Client: The target is a phosphohydrolase from Eubacteriales: MLNQSQLILEMSDYLANDPRRIHHFLKVLGFAQAISSCEQLDPCTATILETAAIVHDIGSKISEAKYGQSNGKLQEQEGPAEARKVLESLDYPSNIIDRVCYLVAHHHTYNTIAGLDYQVLIEADFLVNAYDRSLSPESIQSFGSRYFKTQTGKYLLERLYLKDHRT

The starting minibinder is: MMTFEDFVEVILADPEEIGEALGQALSDLPGPEINAAYRLLDDFDEAEASGVSPEEVQRRREAAGERYLAEVAAWRAAQ

This is the structural model for those sequences.
């Protein structure tokens, strides 16, 4: 039985005393849910996406513990094993775990985005990072034109960052 | 930890790695350097779209890389 609330609580425990990372995954989850609903993703794809949104940065804490630093490559290397442990402990089905671990391994990789779960995760994560990293409108527009594909994701990107006459 | 210099080196050496390099840059770089990375990518696209020879595309990309390396160095020095 899948329980998103239990996963959120487990990840909040895993990231204890790190409100930046906890807030980050909650924001990514919120955007992912909005895009998923409006784009009418099927339930299995939506479950994979939302699960991935919650756990996608799990590699950052273990990378910091193991290597004294965290970067995108180390997160992709270390994250999948940690995500698997958490998801197995919550009795997630193996097909969901396998796909979520794949997304964790590639969430800093934009070379080949295959599948709506991966696509929406990249869009949702960028919607959060664009504000948190204070990206310029030019940079946001450049990323949007390169990597945003969903109508809902493009709408959100425009409303949040690119429509100054409405803000 | 990826630096802006690493980003430039990787994407000049292998344009097929741009997606991975950009993901690493978003993770690792400060905002001003991320903004420079996007401008460099736009210049890469402009060179490719211009219709010039592959050798001239690479030359323009290398020149753009040098300009943004200098810009980032100047920005760091002014801090």

Consultant: All structures and outcomes here are computed predictions, assessed at the interface rather than measured.

Client: What does P30S+N35G do to the binder?

Consultant: It is predicted to bind worse. Loop residue P30 only grazes target R133, but N35 in helix 3 hydrogen-bonds to target S136 and S139. Glycine has no amide for those bonds, a plausible cause, though the variant cannot be placed reliably and either edit could be responsible. The starting design remains the template.

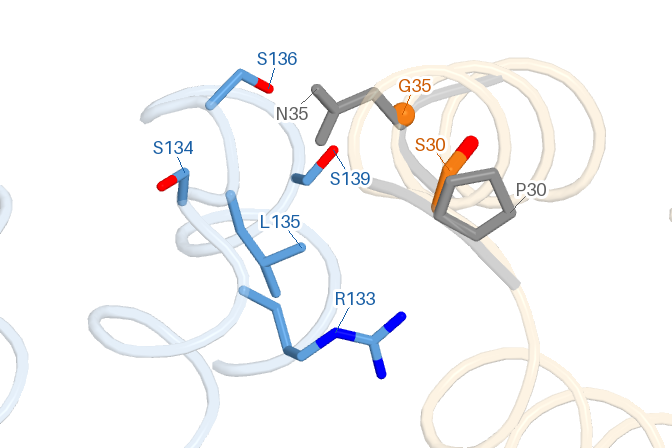
P30S+N35G overlaid on the template's pose, with old side chains gray, new ones orange, and target residues including R133, S136 and S139 blue. The close-ups each come from a single predicted structure, whose polar contacts are dashed; the text goes by what most predictions agree on, which may be fewer bonds.

Client: What about M1Q+G19D?

Consultant: Predicted binding is about the same, so neither edit is kept. The binder's first residue trades packing against target N71 for a backbone hydrogen bond to Q69. In helix 2, G19's backbone bonds to target Y110 and N111 give way to aspartate packing and a hydrogen bond to target Y147. Binder L22 loses some packing, so gains and losses may cancel.

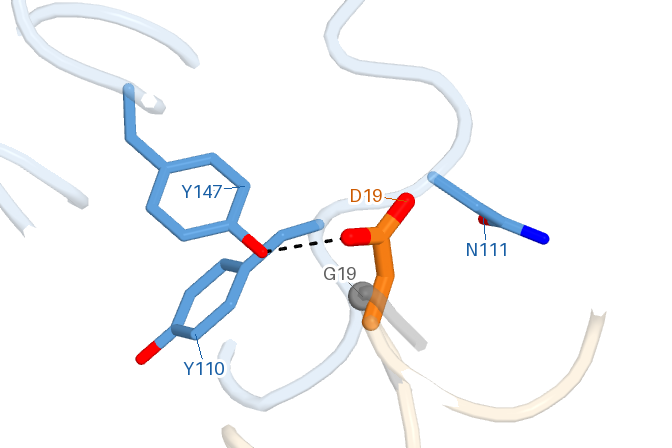
G19D beside target Y110, N111 and Y147.

Client: And E20N+L26M, both in helix 2?

Consultant: This variant is predicted to bind far better and becomes the template. E20 puts a negative charge near target E76; neutral asparagine removes that likely repulsion and adds a side-chain hydrogen bond to target N111. Flexible M26 keeps leucine's contacts with target F126 and R133 while reaching L135. Binder Q24 also gains bonds to target E76 and H108. The edits' separate contributions are unknown.

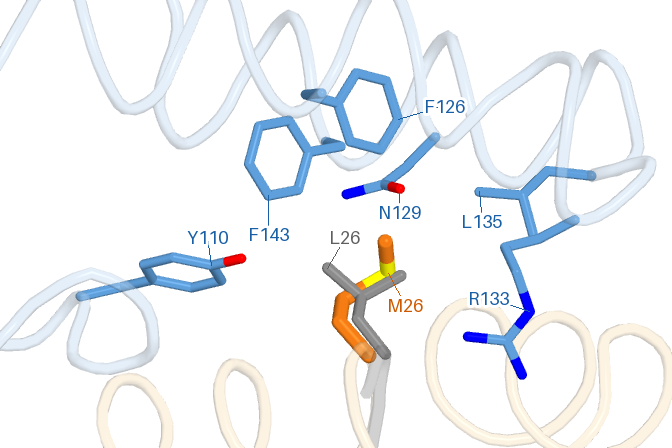
L26M among target residues including F126, R133 and L135.

Client: How does I18Y fare?

Consultant: Predicted binding is essentially unchanged, and I18 stays. Both side chains at this helix 2 position merely brush target N111 and Y147, with tyrosine also skimming R146. The larger ring apparently finds little to grip.

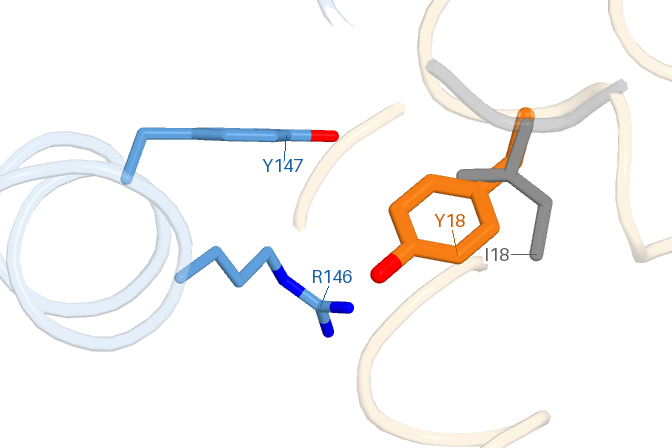
I18Y near target R146 and Y147.

Client: What happens with G19Y+N35L?

Consultant: Predicted binding is far weaker, and the template stands. Binder G19 lies backbone to backbone with target Y110, where a bulky ring may not fit. Leucine at 35 cannot reproduce asparagine's side-chain bonds to the target serines. Both explanations are inferences, since the variant has no dependable bound model.

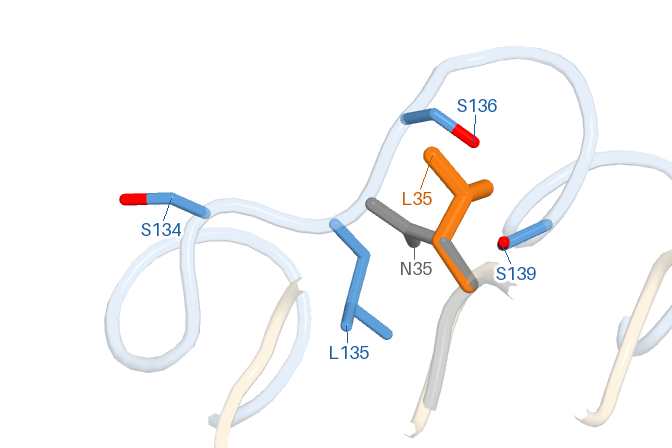
N35L overlaid on the template's pose beside target S136 and S139.

Client: What about P30W alone?

Consultant: It is predicted to bind worse, so proline stays. Either residue only skims target R133, and the variant even gains contacts elsewhere, so contacts don't explain the result. Proline's rigidity may help shape the binder's loop.

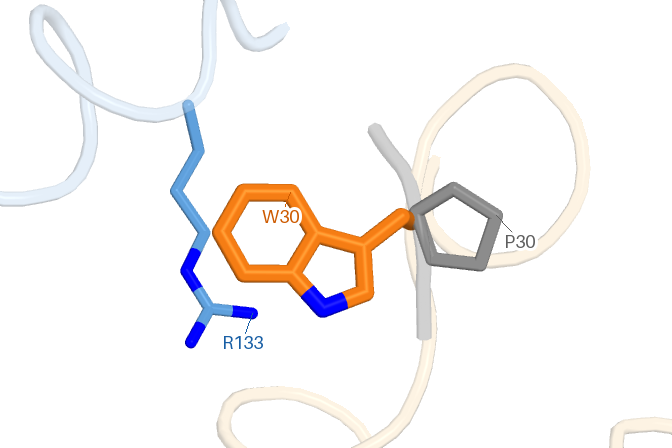
P30W next to target R133.

Client: How does Q24S+L29N compare?

Consultant: Predicted binding is stronger, making this the new template. In helix 2, Q24 contacts target G72, K73, E76 and H108, whereas serine retains only packing against K73. In the loop, N29 keeps leucine's backbone bond to target R133. The shrinking contacts don't account for the gain, though a shorter side chain at 24 may cost less to immobilize.

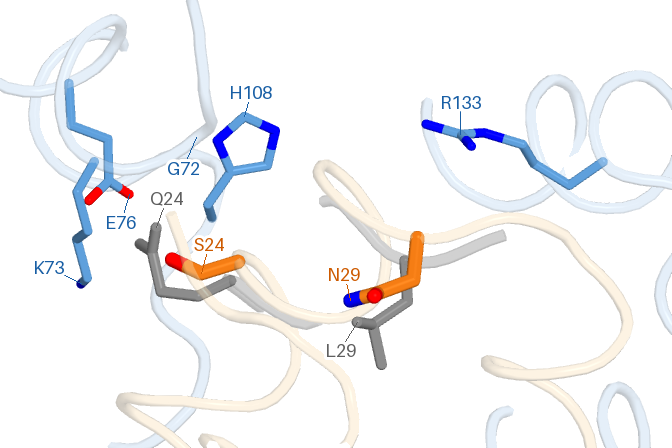
Q24S+L29N with target G72, K73, E76, H108 and R133.

Client: And D42L, in helix 3?

Consultant: That variant is predicted to bind worse and is dropped. D42 forms a salt bridge with target R146 and a hydrogen bond with S142. Leucine just rests against that serine, and binder L41 loses its backbone bond to the arginine. This patch appears to prefer a carboxylate to a hydrocarbon.

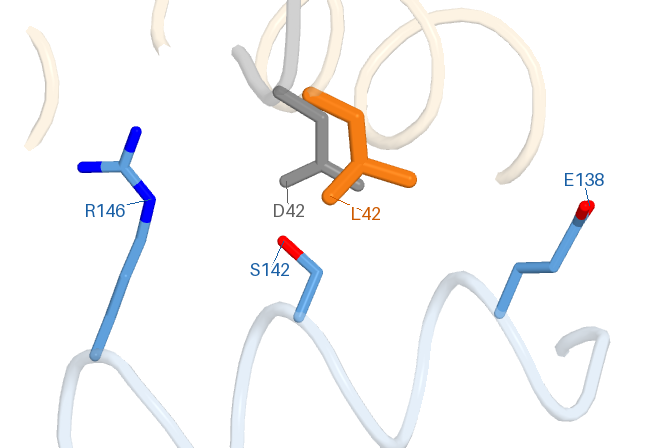
D42L near target E138, S142 and R146.

Client: What does I18W+D45G do?

Consultant: It is predicted to bind far worse, leaving the template unchanged. I18 lies lightly against target Y147, while D45 in helix 3 pairs with target R146. Glycine removes that charge and may loosen the helix, and tryptophan may crowd the interface edge. With no trustworthy placement for the variant, both ideas remain tentative.

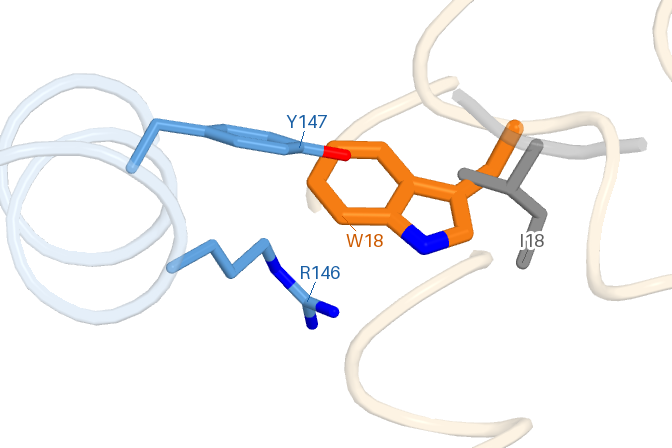
I18W overlaid on the template's pose near target R146 and Y147.

Client: How about G23M+D28E?

Consultant: Predicted binding is far weaker, so neither helix 2 edit carries forward. G23 sits close to target H108 and Y110, perhaps with too little room for methionine. D28 packs against target N71 and bonds to the backbone of G72, a geometry that longer glutamate could upset. The variant's own contacts are too uncertain to read.

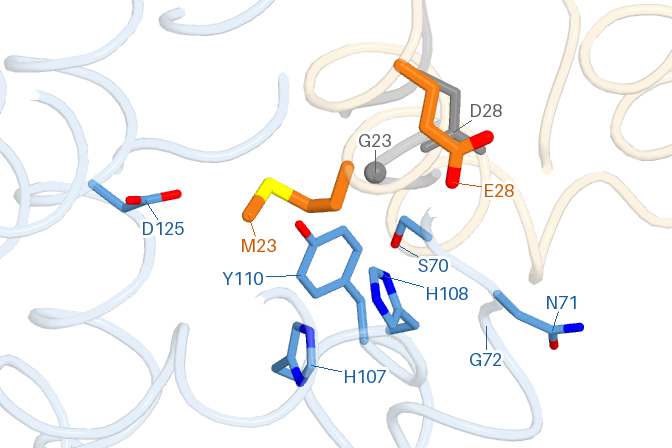
G23M+D28E with target residues including N71, G72, H108 and Y110.

Client: What comes of Y38F?

Consultant: It is predicted to bind better and becomes the template. Both rings pack from helix 3 against target S139, S142 and F143, so the contacts offer no clear reason. Tyrosine's hydroxyl has no hydrogen-bond partner on the target, and removing it may spare the cost of burying a polar group.

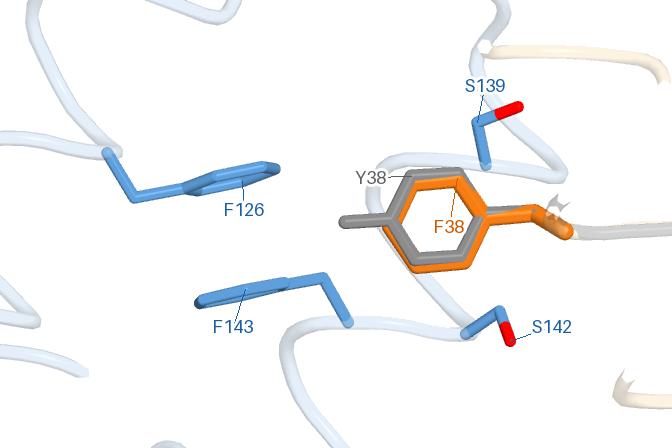
Y38F among target F126, S139, S142 and F143.

Client: And F38I+D42Y?

Consultant: Predicted binding is weaker, and the template holds. Isoleucine touches the same target residues as phenylalanine, though it may fill the space less well. Tyrosine at 42 gives up the salt bridge to target R146 and hardly reaches S142. That echoes D42L, but isoleucine's share cannot be separated out.

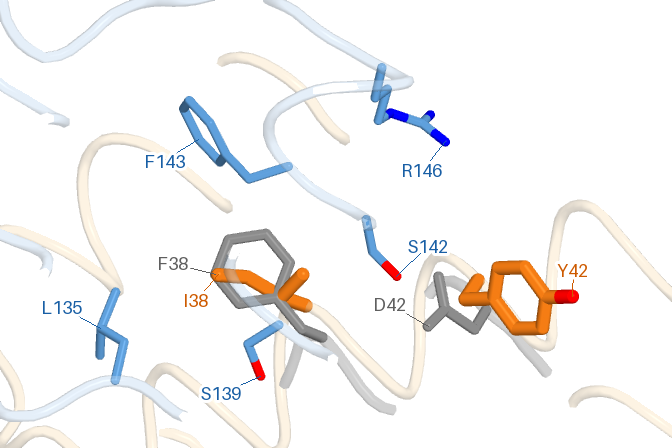
F38I+D42Y with target L135, S139, S142, F143 and R146.

Client: What about S24D+I34G?

Consultant: This pair is predicted to bind far worse and is set aside. D24 gains a hydrogen bond to target H108 but brings negative charge near E76, as binder E20 does in the starting design. In helix 3, glycine gives up I34's packing against target L135. Binder M26 and S27 also lose hydrogen bonds. Repulsion and lost hydrophobic contact could both contribute.

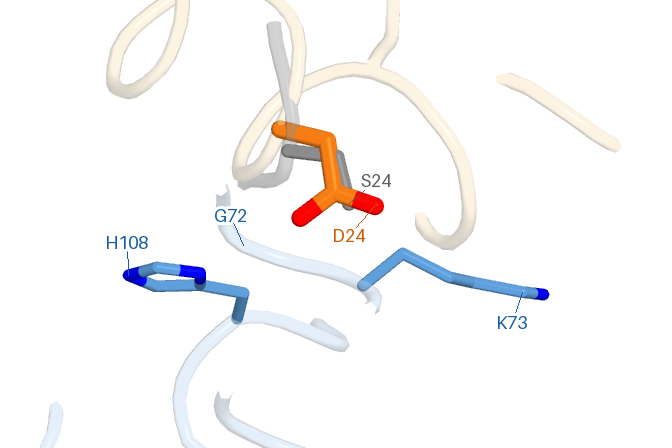
S24D beside target G72, K73 and H108.

Client: How does G23W+D45Q turn out?

Consultant: Predicted binding is far weaker, so both edits are discarded. No reliable bound arrangement emerges. Tryptophan may be too large for glycine's place by target H108 and Y110, and neutral glutamine cannot replace D45's salt bridge to target R146.

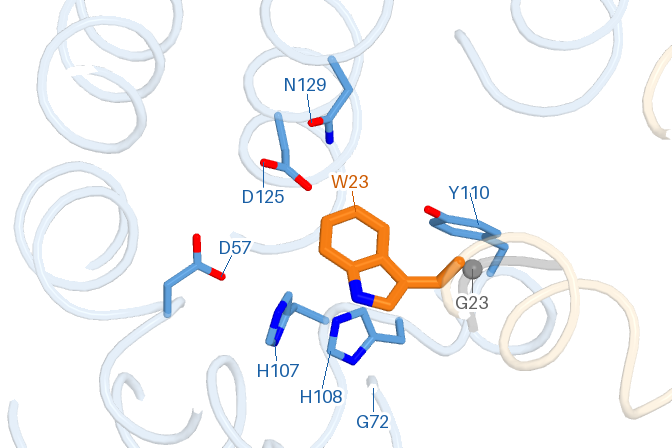
G23W amid target residues including H107, H108 and Y110.

Client: And G23S+N35T?

Consultant: It is predicted to bind far worse and is not kept. S23 gains a hydrogen bond to target H108, but binder G19 loses its backbone bond to target Y110, and binder N20 its side-chain hold on target N111. Even serine may nudge helix 2 out of place. T35 still bonds to target S136 and S139, but lacks asparagine's packing against S136 and its bond to that residue's backbone.

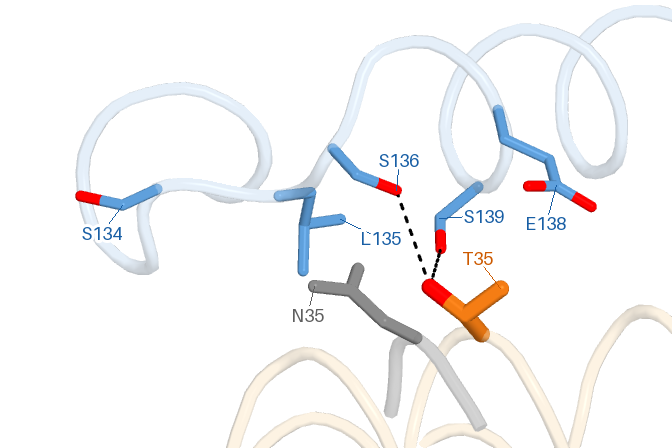
N35T near target residues including S136, E138 and S139.

Client: Which design is best overall?

Consultant: The template carrying E20N+Q24S+L26M+L29N+Y38F, which has a confidently modelled interface and is predicted to bind far better than the start: MMTFEDFVEVILADPEEIGNALGSAMSDNPGPEINAAFRLLDDFDEAEASGVSPEEVQRRREAAGERYLAEVAAWRAAQ

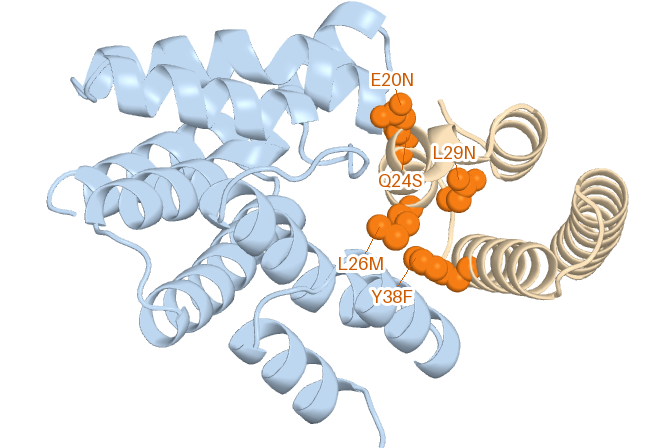
The final complex, with the target pale blue, the binder pale orange, and side chains that differ from the start as orange spheres.

Client: What does this target want from a binder?

Consultant: Along binder helix 2, the predictions favor a close backbone approach to target H108, Y110 and N111, with glycine at 19 and 23, although one variant tolerates aspartate at 19. They favor neutral, polar N20 and S24 near target K73 and E76, and hydrophobic M26 against target Y110, F126 and F143. Binder S27 and D28 bond to target G72, while the loop backbone at 29 holds target R133.

Along helix 3, they favor hydrophobic I34 against target L135, an amide at 35 for target S136 and S139, phenylalanine at 38 against target F143, and carboxylates at 42 and 45 for target R146.

They argue against acids near target E76, added bulk at binder position 23, a large ring at 19, replacing P30, and stripping helix 3 of its contacting side chains. Most of these lessons rest on paired edits; only the preferences at 30, 38 and 42, and the tolerance for tyrosine at 18, are seen in isolation.